# Interface mutations in an antibody Fv against a Pseudomonas conjugal transfer protein

The target was a conjugal transfer protein from Pseudomonas, or possibly one domain of it: MKKIISASLVAIALATQTTTAFAKDPCETVLCMAGMLQGKGIVSGCSGPVSDFFDIVKKKKGKFKPSATQDARRQFVNQCPTPGGWGDKIADKYGQLRG

The starting antibody Fv was: VH: QVQLVQSGAEVKKPGSSVKVSCKASGGTSKYYSVSWVRQAPGQGLEYLGEVLHFIDSVNYNKKFKGRVTITADKSTSTAYMELSSLRSEDTAVYYCARENFSGGGPYKLGYYWGQGTMVTVSS VL: DVVMTQSPLSLPVTLGQPASISCRSSQSLAHSSGNIFLNWFQQRPGQSPRRLIYKVSTRSSGVPDRFSGSGSGTDFTLKISRVEAEDVGVYYCMQLTHDPRTFGQGTKLEIK

Predicted starting complex, target first:
């Protein structure tokens, strides 16, 4: 029940354990999605970092929660302490989209 | 440990162009940005723009009204800054600075600076 | 553009004494997420700049703990708890929250 209430908490915990041999890299995601903001689409090599962003989803009773999803995605990209405001710009534009 | 080596000093006439290179050695990240910053004699630091290396995305300071062109060559790990229509007030030391977007583990906030390139614009 | 204003512009200090440099931005550097992208750089005479502090208060690798940063909103401070001879140089704040990135005018720290 408590695990189900926070699907993103369960997903984050499971994603950091064993099902992903690779740690997600917020800075790679920021770099790749900055290109999307500038109209370059998803350049070669960026599909993984972009999927890391969209794979972050918040749900309640199976229903997609756009605002909570955006908050979680913002928290992820803002772990990258580089380029001024890119994480916030990315989360503002893409953070509520279905993954 | 990244080392940035810039091209040598240049003396230019007004109205001409200059192209400064910044070659990285060491380090293995393919995800990085290169910023260009200048410093007129006895003055502070001024940001010109940056290139996000992997995606070839460039941001410019609007102050330079399209006179600056920033590019990168992935195969040689070299970034370039070209400033056109040079004026005497463009006399400055031009620095490149590289910020690595480190993958894996704790994020590495490597912020490396080149040695600077003196560009003198005189009539 | 966001204007970064440093005070003082010239800072003579006696060895071993504390120093404090103020940096004020013309706009808030905070986003609703709470992140503040404000860096401090040191430029020793004849050298390239180096980053001392990022994200207001985090010291870069190899920077002594006598350097500390603080602040929020529009007001930021770099402190040196005990000035050493090697601290001579010009100190710059830089904001990265707003495009374009902008620096303060610099504060020249000198030993009296």
């Amino acid at each position: 029940m408590k695990k189900i209430i926070s699907a993103s908490l369960v997903a984050i915990a499971l994603a950091t354990q064993t099902t992903t041999a690779f740690a997600k890299d917020p800075c790679e995601t920021v770099l790749c999605m900055a290109g999307m903001l500038q109209g370059k689409g998803i350049v070669s090599g960026c599909s993984g970092p972009v999927s890391d962003f969209f794979d972050i989803v918040k749900k309640k009773k199976g229903k997609f929660k756009p605002s909570a999803t955006q908050d979680a995605r913002r928290q992820f990209v803002n772990q990258c302490p580089t380029p001024g405001g890119w994480g916030d710009k990315i989360a503002d534009k893409y953070g509520q989209l279905r993954g | 440990q990244v080392q940035l080596v810039q091209s040598g000093a240049e003396v230019k006439k007004p109205g001409s162009s200059v192209k400064v290179s910044c070659k990285a050695s060491g380090g293995t990240s393919k995800y990085y940005s290169v910023s260009w910053v200048r410093q007129a004699p006895g003055q502070g630091l001024e940001y010109l723009g940056e290139v996000l290396h992997f995606i070839d995305s460039v941001n410019y300071n609007k102050k330079f009204k399209g006179r600056v062109t920033i590019t990168a060559d992935k195969s040689t790990s070299t970034a370039y800054m070209e400033l056109s229509s040079l004026r005497s007030e463009d006399t400055a030391v031009y620095y490149c600075a590289r910020e690595n977007f480190s993958g894996g583990g704790p994020y590495k906030l490597g912020y490396y600076w080149g040695q600077g390139t003196m560009v003198t614009v005189s009539s | 553009d966001v204007v970064m204003t440093q005070s003082p512009l010239s800072l003579p200090v006696t060895l071993g004494q504390p120093a404090s440099i103020s940096c004020r931005s013309s706009q808030s550097l905070a986003h609703s997420s709470g992140n503040i992208f404000l860096n401090w750089f040191q430029q020793r005479p004849g050298q390239s700049p180096r980053r001392l502090i990022y994200k207001v208060s985090t010291r870069s690798s190899g920077v002594p703990d006598r350097f500390s940063g603080s602040g929020s909103g529009t007001d930021f401070t770099l402190k040196i708890s005990r000035v050493e001879a090697e601290d001579v140089g010009v100190y710059y704040c830089m904001q990265l929250t707003h495009d374009p990135r902008t620096f303060g005018q610099g504060t020249k720290l000198e030993i009296k």

Numbering is sequential along each chain. Binder residues carry the prefix VH or VL, and all others belong to the target. Every structure and effect on binding came from computational prediction, and none was measured.

In the starting model, VH Tyr31, VH Leu52, VH Ile55 and VH Phe101 surrounded Leu31 on a target helix. VH Phe101 also reached Thr82 in a target loop, and VL Phe37 rested on the adjacent Pro81. Polar contacts involved Asp25, Gln38, Asp88 and Lys89. Each mutant was built on the running best and compared with it, and mutations were carried forward only where stated.

## VL Arg101→Gln

VL Arg101→Gln was expected to leave affinity about the same. The arginine only grazed Pro83 and the glutamine made no lasting contact, so there was apparently little to lose in this background.

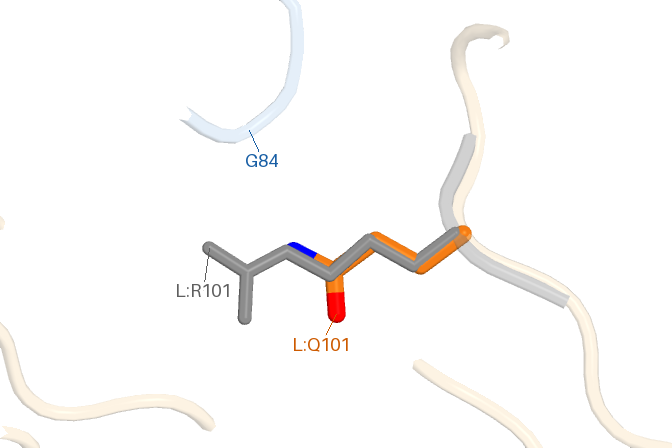
VL Arg101→Gln near Gly84, with the old side chain in gray overlaid on the new pose, the new side chain in orange and the target in blue. These views use one predicted model apiece and draw its polar contacts as dashes; some don't hold up in repeat predictions, and the text doesn't count them.

## VH Tyr107→Glu

VH Tyr107→Glu was expected neither to help nor to hurt. The ring had brushed Pro26, Cys27 and Gln79, whereas glutamate found no regular partner, suggesting that those marginal contacts were dispensable.

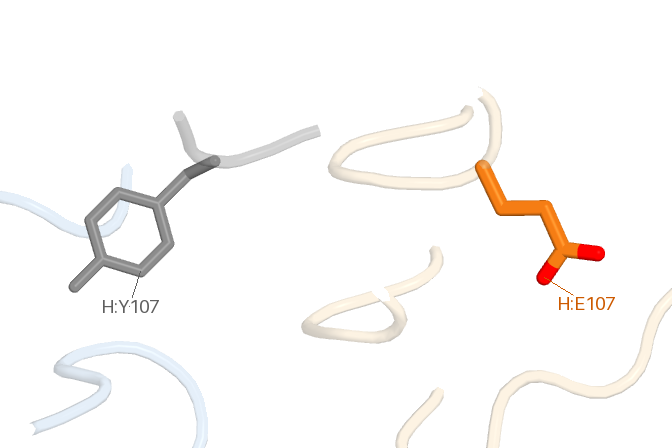
VH Tyr107→Glu, with no target residue close enough to be drawn.

## VH Gly104→Leu

Little change in affinity was expected from VH Gly104→Leu. Glycine lay just within reach of Asp25, and leucine merely skimmed Phe22, Lys24 and Pro26, probably burying little of its hydrophobic surface.

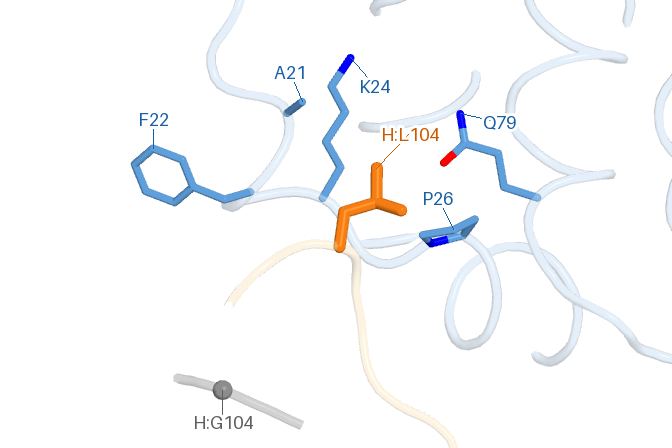
VH Gly104→Leu beside Ala21, Phe22, Lys24, Pro26 and Gln79.

## VH Ser102→Ala, VL Ser33→Arg and VL Asn35→Thr

Together, VH Ser102→Ala, VL Ser33→Arg and VL Asn35→Thr were expected to reduce affinity. Beforehand, the VH serine lightly touched Asp25, and both VL residues lightly touched Asn78. The mutant could not be placed reliably on the target, leaving its contacts and the cause of the decline uncertain.

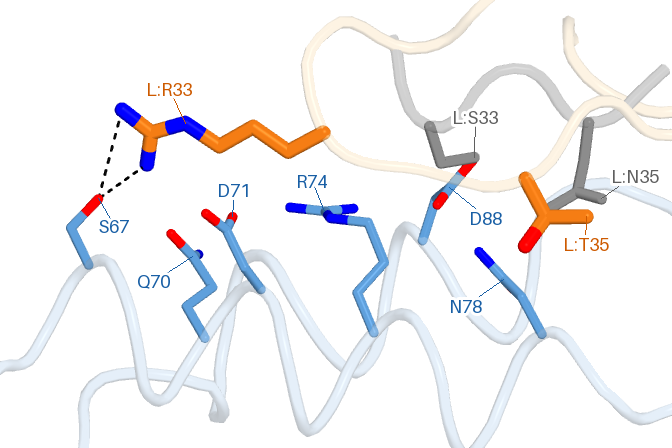
VL Ser33→Arg and VL Asn35→Thr, with target residues including Arg74, Asn78 and Asp88.

## VL His31→Asn

VL His31→Asn was expected to enhance affinity greatly, and this mutant became the running best. Histidine had lain against Asp88 and hydrogen-bonded to it. Asparagine instead settled against Asn78 and bonded to its backbone, while VL Ser32 gained hydrogen bonds to Asn78 and Asp88, and VH Phe54 gained contact with Cys32. The smaller amide plausibly let CDR-L1 engage Asn78 without giving up Asp88.

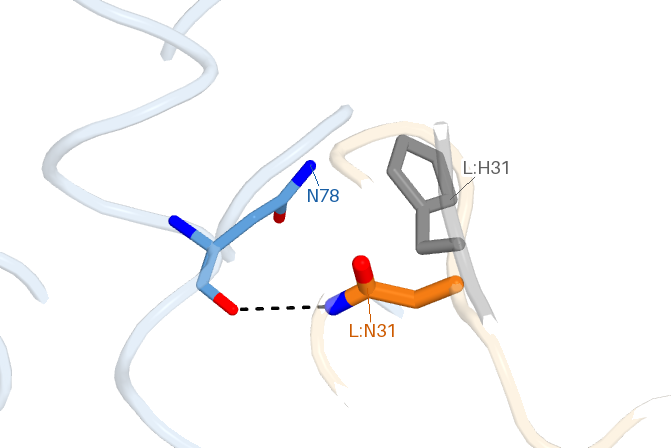
VL His31→Asn beside Asn78.

## VH Ser57→Asp

VH Ser57→Asp was expected to help and was carried forward. In the running best, serine had only glancing contact with Gln38 and Trp86, whereas aspartate packed against Trp86 and hydrogen-bonded to it. A carboxylate is a good acceptor for the indole NH, which may explain the gain.

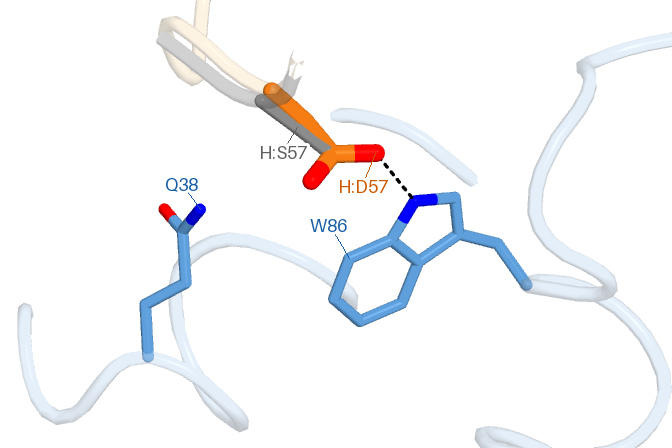
VH Ser57→Asp with Gln38 and Trp86.

## VH Gly103→Arg

Lower affinity was expected for VH Gly103→Arg. The glycine backbone had hydrogen-bonded to Asp25, but arginine only brushed Phe22, Ala23 and Asp25. Packing on Cys32, Cys80 and Thr82 was lost elsewhere, suggesting that a bulky side chain here disturbed both CDR-H3 and the wider fit.

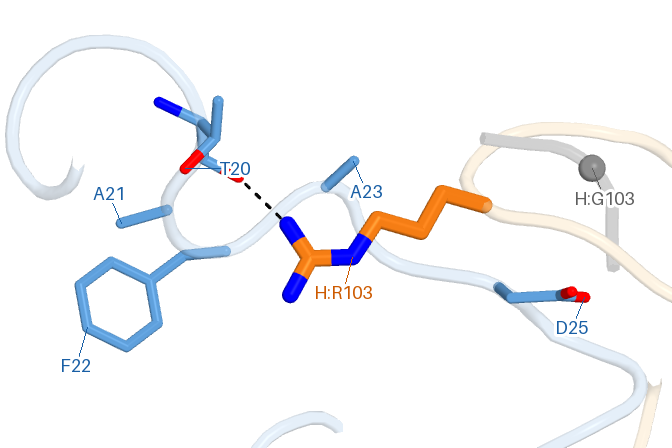
VH Gly103→Arg near Thr20, Ala21, Phe22, Ala23 and Asp25.

## VH Ile55→Tyr

VH Ile55→Tyr was expected to hurt severely. Isoleucine had fitted among Leu31, Ala34, Gln38 and Trp86, its backbone bonded to Gln38. Tyrosine hydrogen-bonded to the backbones of Leu31 and Gly35 and lay against Ala34, Gly35 and Lys40, but VH Tyr31 lost Cys32, and VH Leu52 lost Thr82 and Pro83. The ring was probably too large to fit without displacing its neighbours.

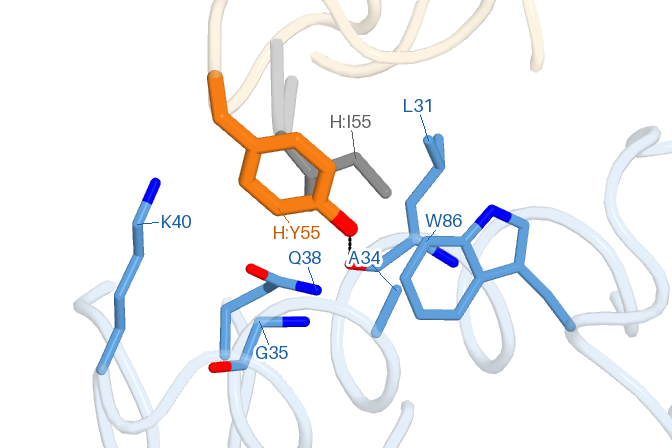
VH Ile55→Tyr among Leu31, Ala34, Gly35, Gln38, Lys40 and Trp86.

## VH Phe101→Gly

A large reduction in affinity was expected from VH Phe101→Gly. Phenylalanine had spanned Cys27, Leu31 and Thr82, and glycine kept none of these contacts. VH Leu52 also lost Thr82 and Pro83. New hydrogen bonds elsewhere, to Gly45 and Lys40, apparently could not replace the missing hydrophobic bulk.

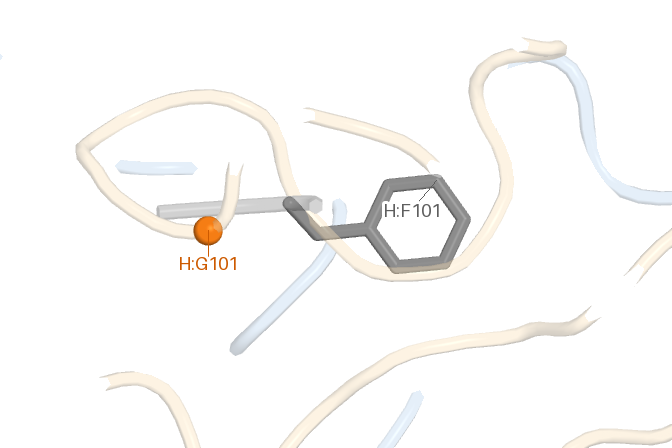
VH Phe101→Gly, with no target residue near enough to be shown.

## VH Tyr31→Ile

VH Tyr31→Ile was expected to reduce affinity. Isoleucine retained the packing on Glu28 and Leu31 but not on Cys32, and VH Phe101 lost Thr82, although VH Ile55 gained a backbone bond to Lys40. The shorter, branched side chain seemed to cover this helix less well than the ring.

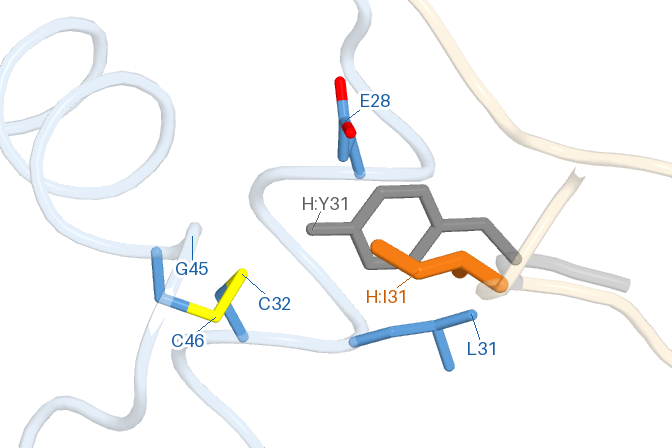
VH Tyr31→Ile with Glu28, Leu31, Cys32, Gly45 and Cys46.

## VH Tyr31→Phe, VH Leu52→Asn and VH Gly103→His

Combining VH Tyr31→Phe, VH Leu52→Asn and VH Gly103→His was expected to hurt greatly. Phenylalanine kept Glu28 and Cys32 but lost Leu31, while asparagine kept Leu31 but lost Thr82 and Pro83. Histidine exchanged the backbone bond to Asp25 for hydrogen bonding and packing with Glu28. The Fv shifted, and VH Asp57 lost its bond to Trp86. Placing a polar amide in a hydrophobic contact may have contributed, but no mutation could be singled out.

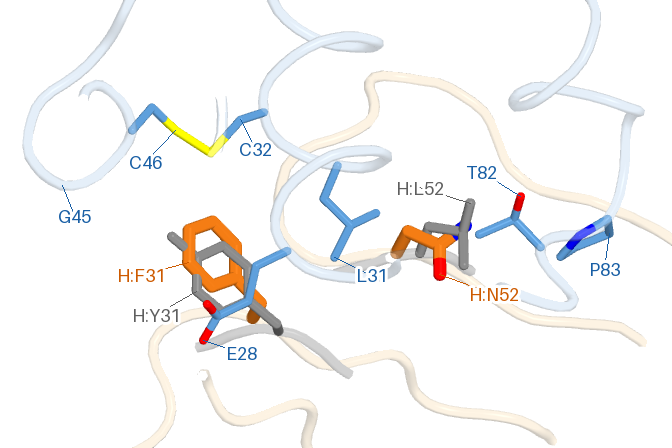
VH Tyr31→Phe and VH Leu52→Asn, with target residues including Glu28, Leu31, Cys32, Thr82 and Pro83.

## VH Tyr31→Arg, VH Asp57→Ser and VL Asn31→Gln

The mutant carrying VH Tyr31→Arg, VH Asp57→Ser and VL Asn31→Gln was expected to have much lower affinity. Arginine formed a salt bridge with Glu28 but lost Cys32, and serine bonded to Gln38 instead of Trp86. Glutamine gave up the Asn78 backbone and only grazed Gly84 and Gly85. The binder also moved on the target. These losses apparently outweighed the salt bridge, though their separate costs were unresolved.

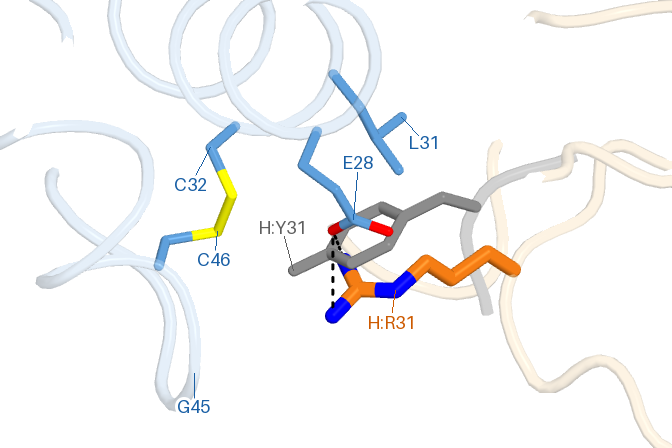
VH Tyr31→Arg near Glu28, Leu31, Cys32, Gly45 and Cys46.

## VH Tyr32→His, VH Glu50→Asp and VL Leu96→Lys

VH Tyr32→His, VH Glu50→Asp and VL Leu96→Lys were jointly expected to make little difference. Histidine lost a faint contact with Leu31, the shorter aspartate drew back from Pro83, and lysine packed more closely on Pro81 than leucine had. VL Arg101 lost contacts with Pro81 and Pro83, while VH Ile55 gained a backbone bond to Lys40. The changes may have cancelled, or each may have been minor.

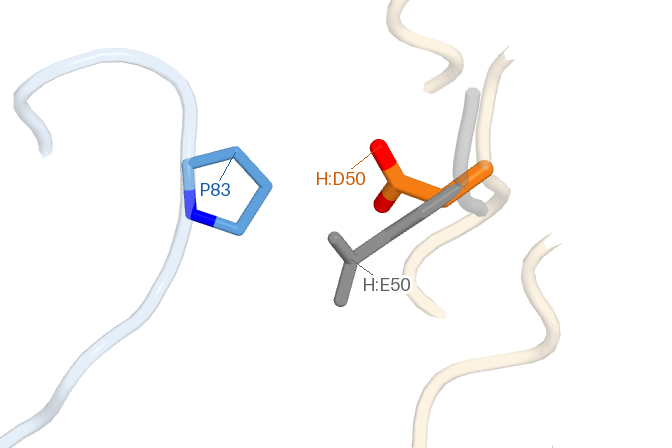
VH Glu50→Asp beside Pro83.

## VH Phe54→Leu, VH Glu99→Gln and VH Phe101→Leu

Together, VH Phe54→Leu, VH Glu99→Gln and VH Phe101→Leu were expected to enhance affinity, and all were carried forward. VH Leu54 kept Leu31, Cys32 and Val43 but lost Cys46, and VH Leu101 retained only Cys27. Neither residue at VH position 99 held a lasting contact. VH Ile55 traded its Leu31 packing and Gln38 bond for Gly35 packing and a Lys40 bond, and VH Asp57 gained a hydrogen bond to Gln38. The smaller hydrophobic residues may have let CDR-H2 resettle, but the contacts did not clearly explain the gain or identify its source.

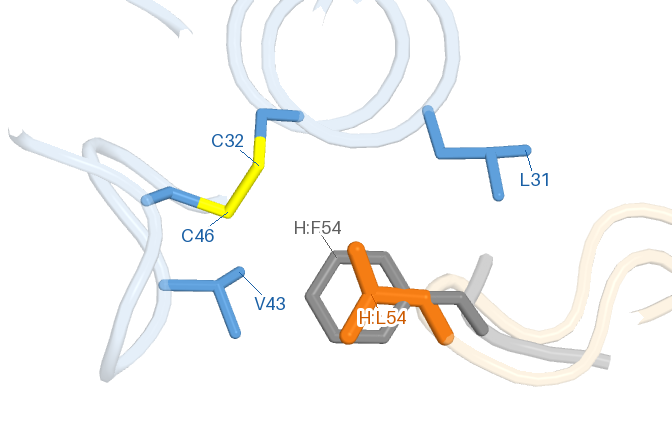
VH Phe54→Leu among Leu31, Cys32, Val43 and Cys46.

## VH Gly104→His

VH Gly104→His was expected to leave affinity essentially unchanged. Glycine had no persistent contact, whereas histidine hydrogen-bonded to Glu28 and the backbone of Ala23. These bonds may have done little more than replace bonds to water.

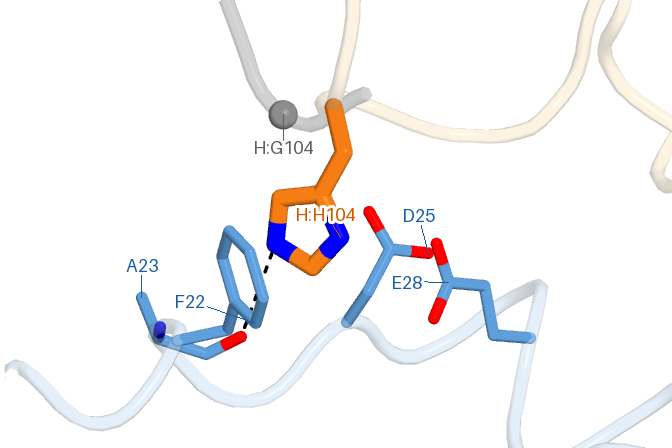
VH Gly104→His with Phe22, Ala23, Asp25 and Glu28.

## VH Gly104→Arg

VH Gly104→Arg was expected neither to enhance nor to reduce affinity. Unlike glycine, arginine bonded to the Ala23 backbone and formed salt bridges with Glu28 and Asp52. Since leucine and histidine were also neutral, this position probably lay at a tolerant rim, where added contacts earned little.

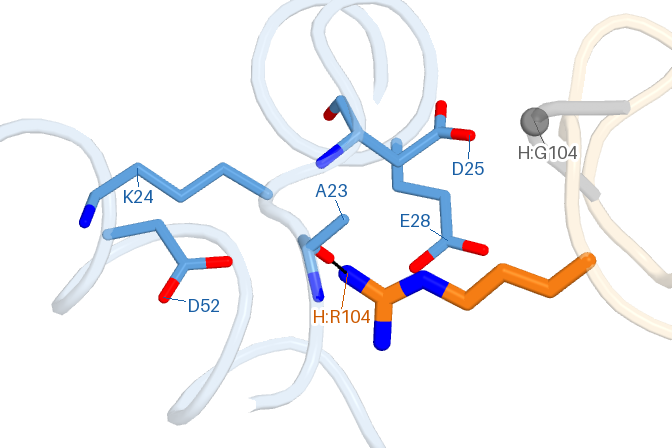
VH Gly104→Arg with Ala23, Lys24, Asp25, Glu28 and Asp52.

## The overall best design and the target's preferences

The overall best design combined VL His31→Asn, VH Ser57→Asp, VH Phe54→Leu, VH Glu99→Gln and VH Phe101→Leu. Its interface was modelled with confidence, and its predicted affinity was far above that of the start.

Its sequence was: VH: QVQLVQSGAEVKKPGSSVKVSCKASGGTSKYYSVSWVRQAPGQGLEYLGEVLHLIDDVNYNKKFKGRVTITADKSTSTAYMELSSLRSEDTAVYYCARQNLSGGGPYKLGYYWGQGTMVTVSS VL: DVVMTQSPLSLPVTLGQPASISCRSSQSLANSSGNIFLNWFQQRPGQSPRRLIYKVSTRSSGVPDRFSGSGSGTDFTLKISRVEAEDVGVYYCMQLTHDPRTFGQGTKLEIK

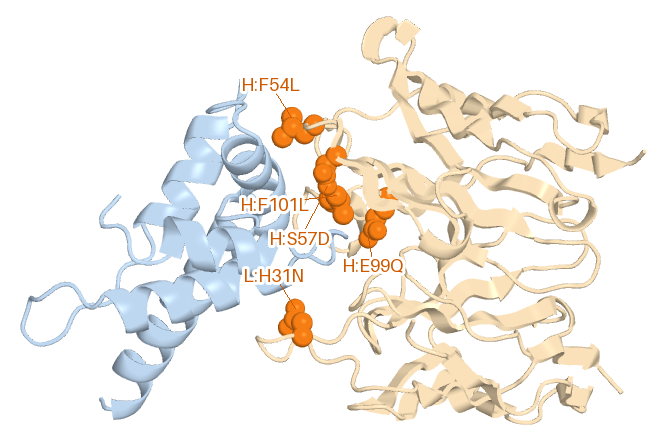
The whole final complex, with the target in pale blue, the binder in pale orange and side chains that differ from the start as orange spheres.

The predictions favored hydrophobic cover over the helical surface from Cys27 to Gly35. This came from tyrosine at VH 31, isoleucine at VH 55 and leucines at VH 52, 54 and 101, the last two tested only together and alongside VH Gln99. VH Leu52 and VL Phe37 extended the cover to the Cys80–Pro83 loop.

Around this core, the predictions favored short polar side chains: asparagine at VL 31 for the Asn78 backbone, supported by VL Ser32, and aspartate at VH 57 for Trp86 and Gln38. They also favored glycine at VH 103, whose backbone bonded to Asp25. They disfavored a large ring at VH 55, removal of the side chain at VH 101, isoleucine at VH 31 and arginine at VH 103. Extra hydrogen bonds or salt bridges brought no predicted benefit at VH 104, and elsewhere they did not rescue mutants that had lost the packing of VH Leu52 against the target loop.